Side-chain changes in a nanobody against a Chitinophaga response regulator receiver domain

An aspartate stands out among the mostly hydrophobic side chains of one helix in the target, a response regulator receiver domain-containing protein from Chitinophaga. All structures and effects here are computed rather than measured, each effect resting on how a predicted interface is rated.

Target sequence: MTRKILITESEVDIKLLLSSLLKKHYQISFVNDAKLLLEGAFEKPDLFILNSQLPDHNILEVCRRLKSDINTKEIPILIISASEDIDSLMEACPGDDFIRKPFSGSELLAKVHSAINTNITSK

Starting nanobody: QVQLVETGGGLVQAGGSLRLSCATSGFTFIILLSGWYRQAPGKERELVASILDDGDIYYADSVKGRFTISRDNAKNTISLEMNSLKPDDTAVYYCNIILRPSFFTRNWGQGTQVTVSS

The predicted pose of the binder on its target:
């Protein structure tokens, strides 16, 4: 069964680039607005990838909500962040991972692999 | 330094055509993504068309069938052929690229004005 990744991203060409990188190993879906994660309007993935640069709301609130919900709290979260946000994000998402911009495609692949497989081995 | 220079903008009557060109230089890496964005007065910048390194192409619904993006890697140019232009296409058009080693990092040109009169 191919593992599923849900990514918060609104720019279509970035979605295409992320898909090109990740679709070889994973099933990819996108949510344009992280607010939709707060509403529960998504199919449960095996990994969330959250971009801290989204303008509409606080990534910290999204992460806290996902970690407090019985349906999603066990799903790993990988946060894409600018460096000045990292300390606050670490407080909100303890035990999850971060990738700091700028990064390469191989760095993203390694982080995604680690996040998904760490969850599997912990069970 | 990475440089992107747009040319080919101008004033055209509705129904007319323009060809935009973007000369790229100052890098040795492979281009992962090339594209054109536009920004009309008082509006957010919007994606018009993109082309990936594997040749996959995206067009915004508003321009599909009228615009054609192409890339010439030997000349390091990105082109946008614009046909059947409408007044709503009036905007500053910007080319941009993403280079292989810096995922998510865009390099932008200065922009070229396209004005379509009714």
């Amino acid at each position: 069964m191919t593992r599923k990744i849900l990514i918060t991203e609104s720019e279509v060409d970035i979605k295409l680039l992320l898909s090109s990188l990740l679709k070889k190993h994973y099933q990819i879906s996108f949510v344009n607005d992280a607010k939709l994660l707060l509403e529960g309007a998504f199919e449960k993935p095996d990994l969330f990838i959250l971009n801290s640069q989204l303008p509409d709301h606080n990534i910290l609130e999204v992460c806290r909500r996902l970690k407090s919900d019985i349906n999603t709290k066990e799903i790993p979260i990988l946060i894409i962040s600018a460096s000045e946000d990292i300390d606050s994000l670490m407080e909100a998402c303890p035990g999850d991972d971060f990738i700091r911009k700028p990064f390469s495609g191989s760095e993203l692949l390694a982080k995604v692999h680690s996040a998904i497989n760490t969850n599997i081995t912990s069970k | 330094q990475v440089q992107l220079v747009e040319t080919g903008g101008g004033l055209v009557q509705a129904g007319g055509s323009l060809r935009l060109s973007c000369a790229t230089s100052g890098f040795t890496f492979i281009i992962l993504l090339s594209g054109w964005y536009r920004q009309a007065p008082g509006k957010e910048r919007e994606l018009v068309a993109s082309i990936l390194d594997d040749g996959d192409i995206y067009y915004a619904d508003s321009v599909k069938g009228r615009f054609t993006i192409s890339r010439d890697n030997a000349k390091n140019t990105i082109s946008l052929e614009m046909n059947s232009l409408k007044p709503d296409d009036t905007a500053v058009y910007y080319c941009n690229i993403i280079l292989r080693p810096s995922f998510f990092t865009r390099n932008w040109g200065q922009g070229t004005q396209v004005t379509v009169s009714s």

Numbering is sequential along each chain, not by an antibody scheme. That aspartate, target Asp13, initially meets the binder's Tyr37, Ser50 and Arg106 through hydrogen bonds and a salt bridge. Nearby, Phe103 and Phe104 of the binder's CDR3 loop cover a hydrophobic patch that includes the target's own Phe103.

The first candidate changes aspartate 56 to glutamate in CDR2 and arginine 100 to glutamate in CDR3, and is predicted to bind better. Neither original residue has a lasting contact, whereas Glu56 grazes target Leu16 and Glu100 grazes target residues 103 to 105. Such light contacts do not explain the gain. This candidate becomes the working design.

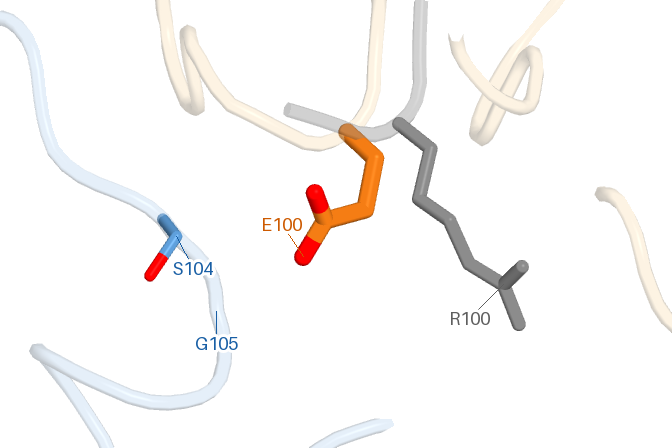
Arginine 100 to glutamate, with the old side chain gray, the new one orange and target Ser104 and Gly105 blue. Dashes in these pictures mark polar contacts in a single prediction; only those that persist from model to model count as bonds in the text.

Changing leucine 52 to tyrosine in CDR2 and proline 101 to leucine in CDR3 makes predicted binding far worse. Leu52 rests against target Leu16; the tyrosine also reaches Leu17 and Asp13, hydrogen bonding to the latter's backbone. Position 101 stays peripheral. The added contacts leave the loss unexplained.

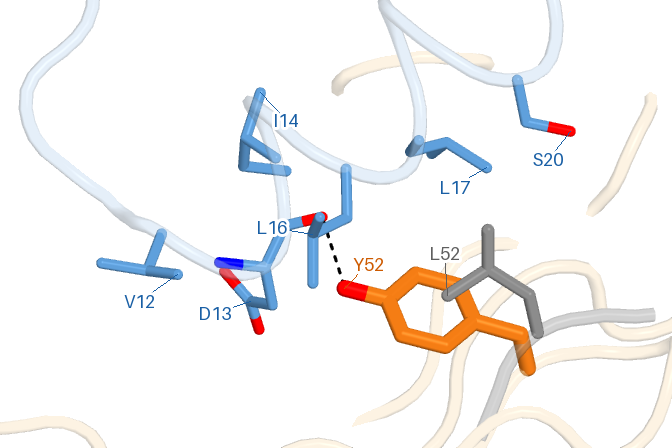
Leucine 52 to tyrosine beside target Asp13, Leu16 and Leu17.

With aspartate 54 to asparagine in CDR2 and phenylalanine 103 to tyrosine, the binder is predicted to bind about as well. Position 54 only brushes target Ser20 either way. The tyrosine loses target Leu18 but keeps Leu17, Leu21 and the backbone hydrogen bond to target Phe103, suggesting that either ring fits. Neither change is kept.

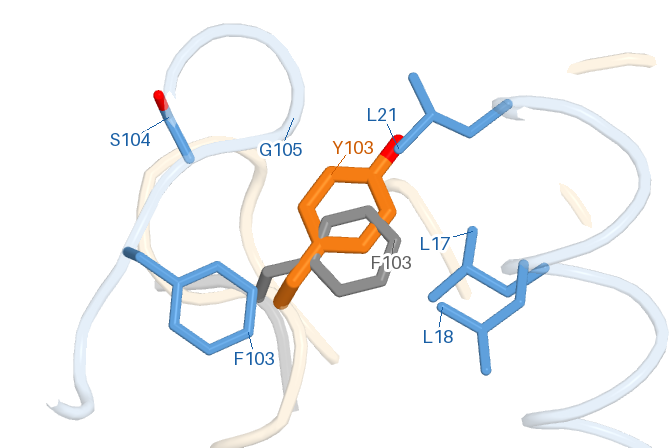
Phenylalanine 103 to tyrosine among target Leu17, Leu18, Leu21 and Phe103.

A candidate combining leucine 33 to isoleucine in CDR1 with glutamate 100 to aspartate is predicted to bind worse. Position 33 still lies against target Asp13, and Asp100 gains a hydrogen bond to the backbone of target Gly105. However, binder Ser50 loses its hydrogen bond to Asp13, which may outweigh that gain.

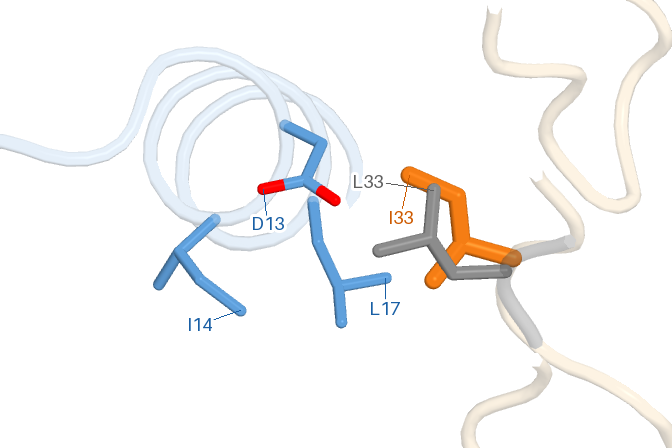
Leucine 33 to isoleucine near target Asp13, Ile14 and Leu17.

Serine 50 to aspartate in CDR2, paired with phenylalanine 104 to histidine, gives far worse predicted binding. Asp50 replaces a hydrogen bond to target Asp13 with a nearby like charge. The smaller, more polar histidine loses target Leu18 and Ile80. Repulsion and poorer hydrophobic packing could both contribute.

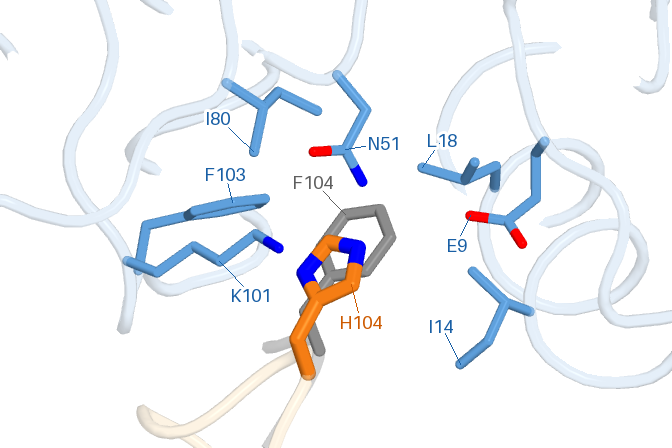
Phenylalanine 104 to histidine among target Ile14, Leu18, Ile80 and Lys101.

Changing proline 101 to glycine and phenylalanine 103 to tyrosine leaves predicted binding essentially unchanged. Glycine skims the same target loop as proline. The tyrosine again gives up target Leu18, while binder Ser102 adds a backbone hydrogen bond to target Phe103. The working design stays as it is.

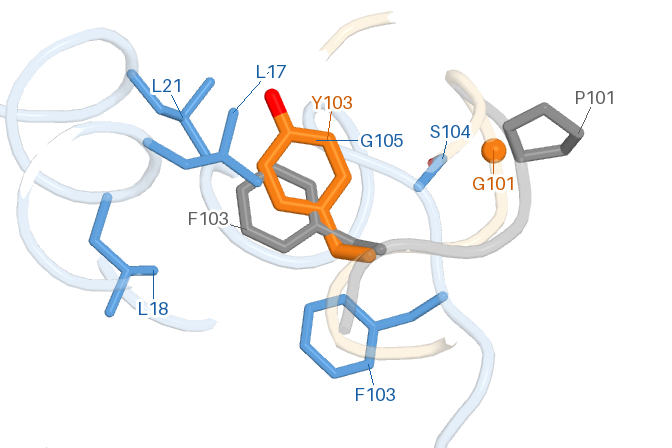
Phenylalanine 103 to tyrosine and proline 101 to glycine, with target Leu17, Leu21 and Phe103.

With leucine 33 to isoleucine and, in CDR3, isoleucine 98 to tyrosine, the candidate is predicted to bind far worse. Position 33 shifts from target Asp13 to Leu16 and Leu17. Ile98 meets only target Leu17, whereas Tyr98 also reaches Ile14 and hydrogen bonds to Asp13. Binder Ser50 and Phe103 both lose their hydrogen bonds, so the larger ring may displace its neighbours.

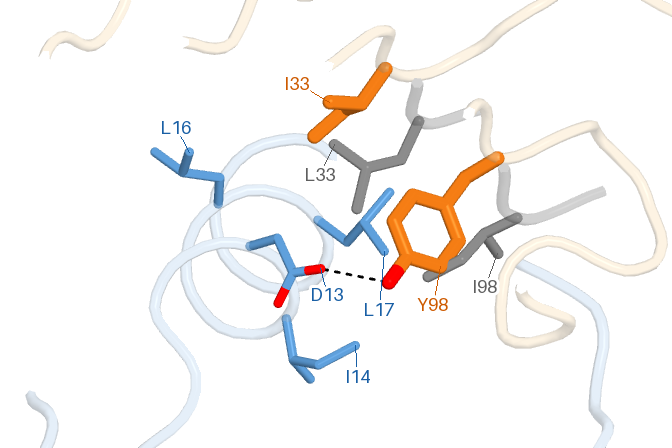
Leucine 33 to isoleucine and isoleucine 98 to tyrosine against target Asp13, Ile14, Leu16 and Leu17.

Glutamate 56 to proline, together with glutamate 100 to arginine, sharply worsens predicted binding. Position 56 loses its slight contact with target Leu16, position 100 no longer reaches target Gly105, and binder Ile98 leaves target Leu17. Proline may strain CDR2, but its effect cannot be separated from the returning arginine's.

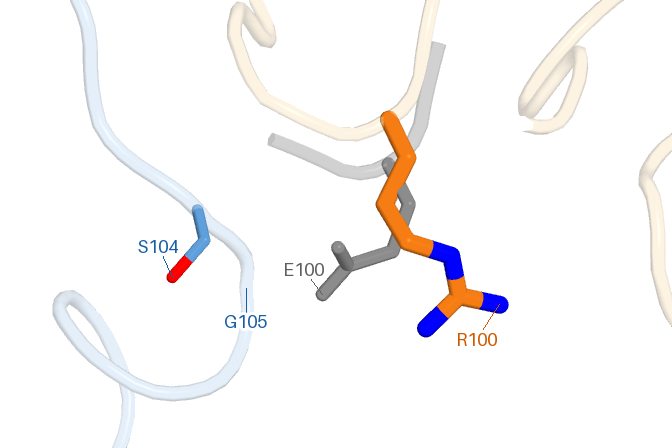
Glutamate 100 to arginine beside target Ser104 and Gly105.

A binder carrying leucine 33 to tyrosine and phenylalanine 104 to tryptophan is predicted to bind far worse. Tyr33 remains on target Asp13, while Trp104 trades target Leu18 for Glu9. Binder Ser50 loses its hydrogen bond and Leu52 leaves target Leu16, as might happen if the added bulk disturbs the fit.

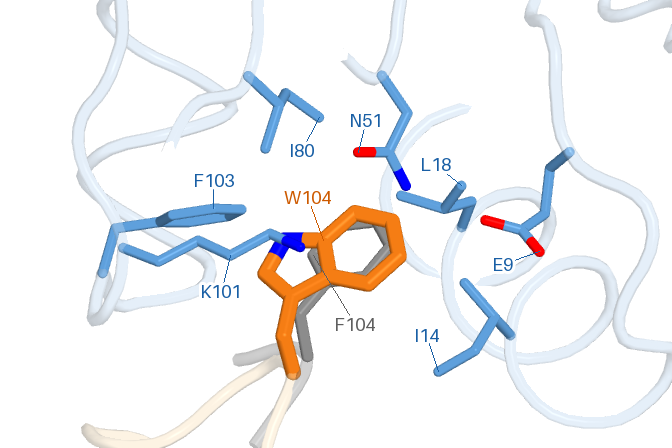
Phenylalanine 104 to tryptophan among target Glu9, Ile14, Leu18 and Ile80.

Changing glutamate 100 to valine and proline 101 to serine yields worse predicted binding. Both positions stay at the fringe, near target Ser104, and binder Leu32 gains packing against target Leu17. The contacts offer no clear cause.

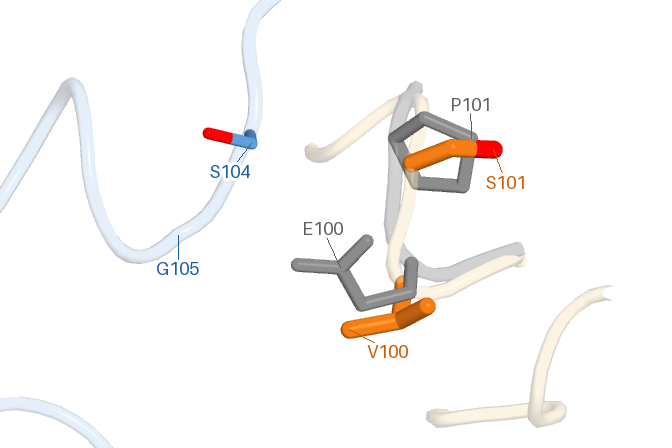
Glutamate 100 to valine and proline 101 to serine near target Ser104 and Gly105.

With leucine 32 to valine in CDR1 and phenylalanine 103 to tyrosine, the candidate is predicted to bind better. Val32 settles against target Leu17, which Leu32 only grazed, and binder Leu52 joins it there. Tyr103 keeps the ring's contacts except target Leu18. Earlier Tyr103 candidates made no difference, which hints at the shorter valine without isolating it. Both changes enter the working design.

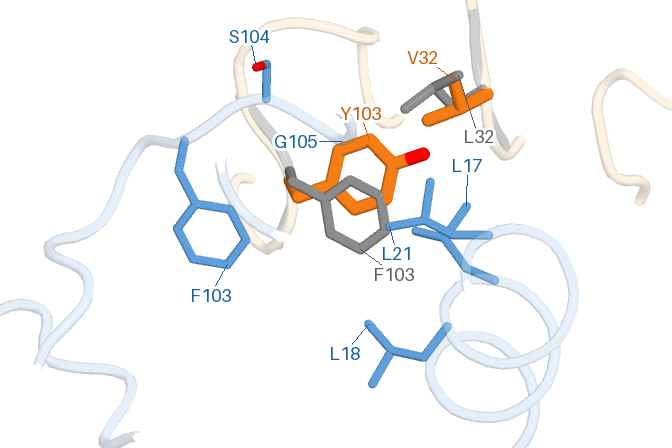
Phenylalanine 103 to tyrosine and leucine 32 to valine, with target Leu17, Leu18 and Leu21.

Tyrosine 103 to histidine plus phenylalanine 104 to tryptophan is predicted to bind far worse. His103 keeps the backbone hydrogen bond but loses target Leu21, Ser104 and Gly105, while Trp104 meets the same residues as phenylalanine. Histidine may cover the patch too poorly, or tryptophan may crowd it.

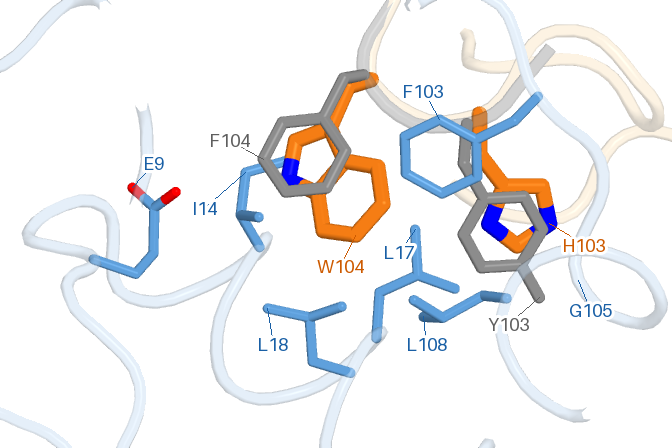
Phenylalanine 104 to tryptophan and tyrosine 103 to histidine near target Ile14, Leu17, Leu18 and Phe103.

Changing tyrosine 103 to phenylalanine and phenylalanine 104 to leucine produces a candidate predicted to bind better. The restored ring adds target Leu108. Leu104 gives up target Ile14 and Ile80, keeps Leu18 and Phe103, and hydrogen bonds through its backbone to Lys101. Binder Tyr37 gains a hydrogen bond to target Glu11, although Asp54 loses one to target Ser20. The smaller side chain may let the loop seat better. Both changes are carried forward.

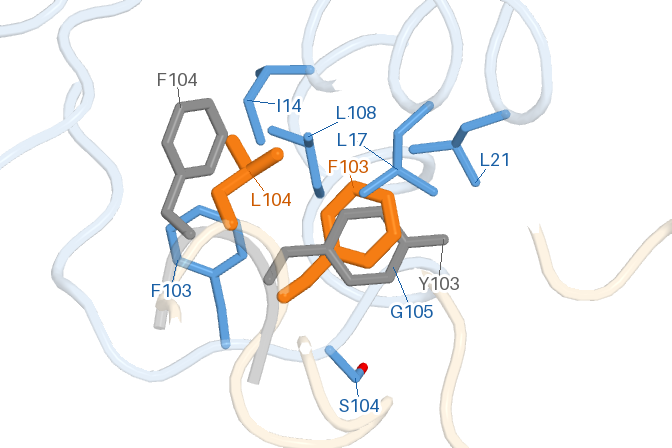
Tyrosine 103 to phenylalanine and phenylalanine 104 to leucine among target Ile14, Leu21, Phe103 and Leu108.

Leucine 33 to phenylalanine, combined with leucine 52 to glutamate, worsens predicted binding. Phe33 retains target Asp13 and Leu17, while Glu52 exchanges packing against target Leu16 for a hydrogen bond to Ser20. Binder Val32 leaves Leu17, and Tyr37 and Ser50 each lose a hydrogen bond. A new salt bridge from binder Glu56 to target Lys23 apparently fails to compensate.

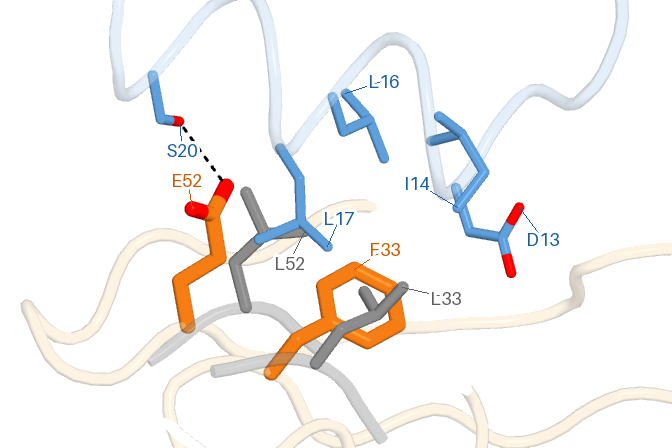
Leucine 33 to phenylalanine and leucine 52 to glutamate beside target Asp13, Leu16, Leu17 and Ser20.

With proline 101 to alanine and serine 102 to proline, predicted binding is about the same. Light contacts become firmer ones, Ala101 with target Ser104 and binder Pro102 with target Pro102. Hydrogen bonds gained by binder Asp54 and Glu100 may offset those lost by Tyr37 and Ser50. Neither change is retained.

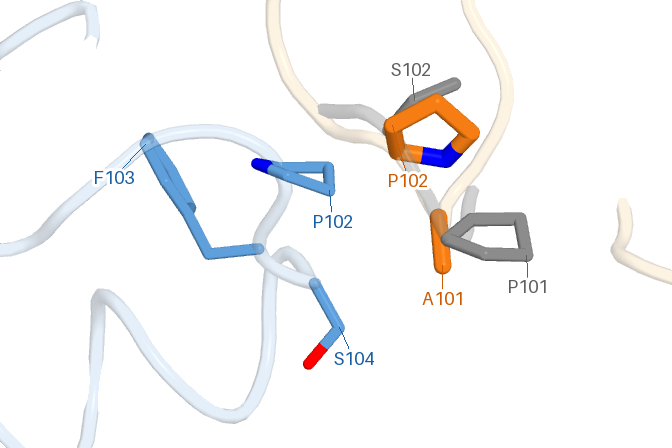
Proline 101 to alanine and serine 102 to proline along target Pro102, Phe103 and Ser104.

Proline 101 to glycine and phenylalanine 103 to tyrosine, now alongside Val32 and Leu104, again make little difference to predicted binding. Gly101 remains peripheral. Tyr103 adds a hydrogen bond to the backbone of target Leu17, while binder Leu104 loses target Phe103. The working design is unchanged.

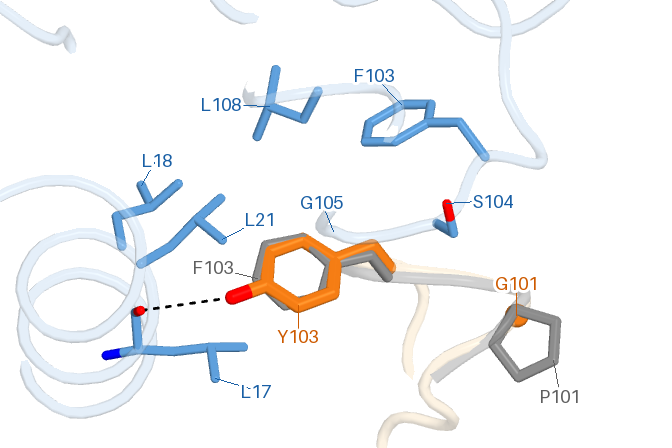
Phenylalanine 103 to tyrosine and proline 101 to glycine near target Leu17, Phe103 and Leu108.

The best design overall is the thirteenth candidate, predicted to bind far better than the start, with a confidently modelled interface. Its net changes are leucine 32 to valine, aspartate 56 to glutamate, arginine 100 to glutamate and phenylalanine 104 to leucine.

Final sequence: QVQLVETGGGLVQAGGSLRLSCATSGFTFIIVLSGWYRQAPGKERELVASILDDGEIYYADSVKGRFTISRDNAKNTISLEMNSLKPDDTAVYYCNIILEPSFLTRNWGQGTQVTVSS

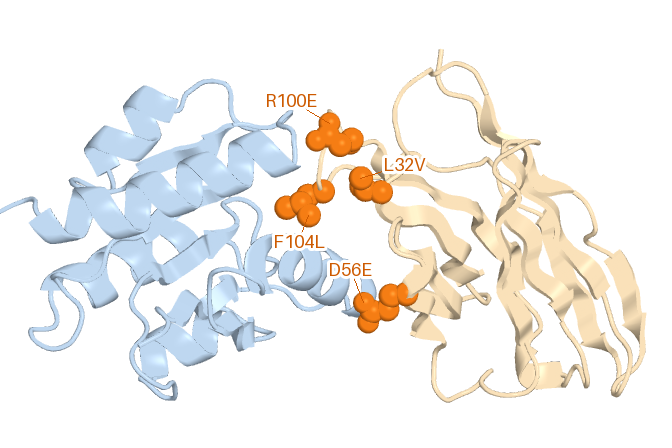
The final complex, with the target pale blue, the binder pale orange and side chains that differ from the start as orange spheres.

The predictions favor a binder that meets target Asp13 with hydroxyl groups at positions 37 and 50, and pairs both Asp13 and Glu11 with an arginine at 106. Around them, aliphatic side chains at binder positions 32, 33, 47, 52 and 98, together with Tyr58, cover the helix from target Val12 to Leu17. In CDR3, they favor phenylalanine or tyrosine at 103, backbone-bonded to target Phe103, with leucine at 104 and glutamate at 100 near the backbone of target Gly105.

The predictions disfavor candidates with a negative charge at binder position 50 or 52, aromatic rings at 33, 52 or 98, histidine at 103 or 104, or tryptophan at 104. Because every change was tested with a partner, these preferences for single positions remain inferences.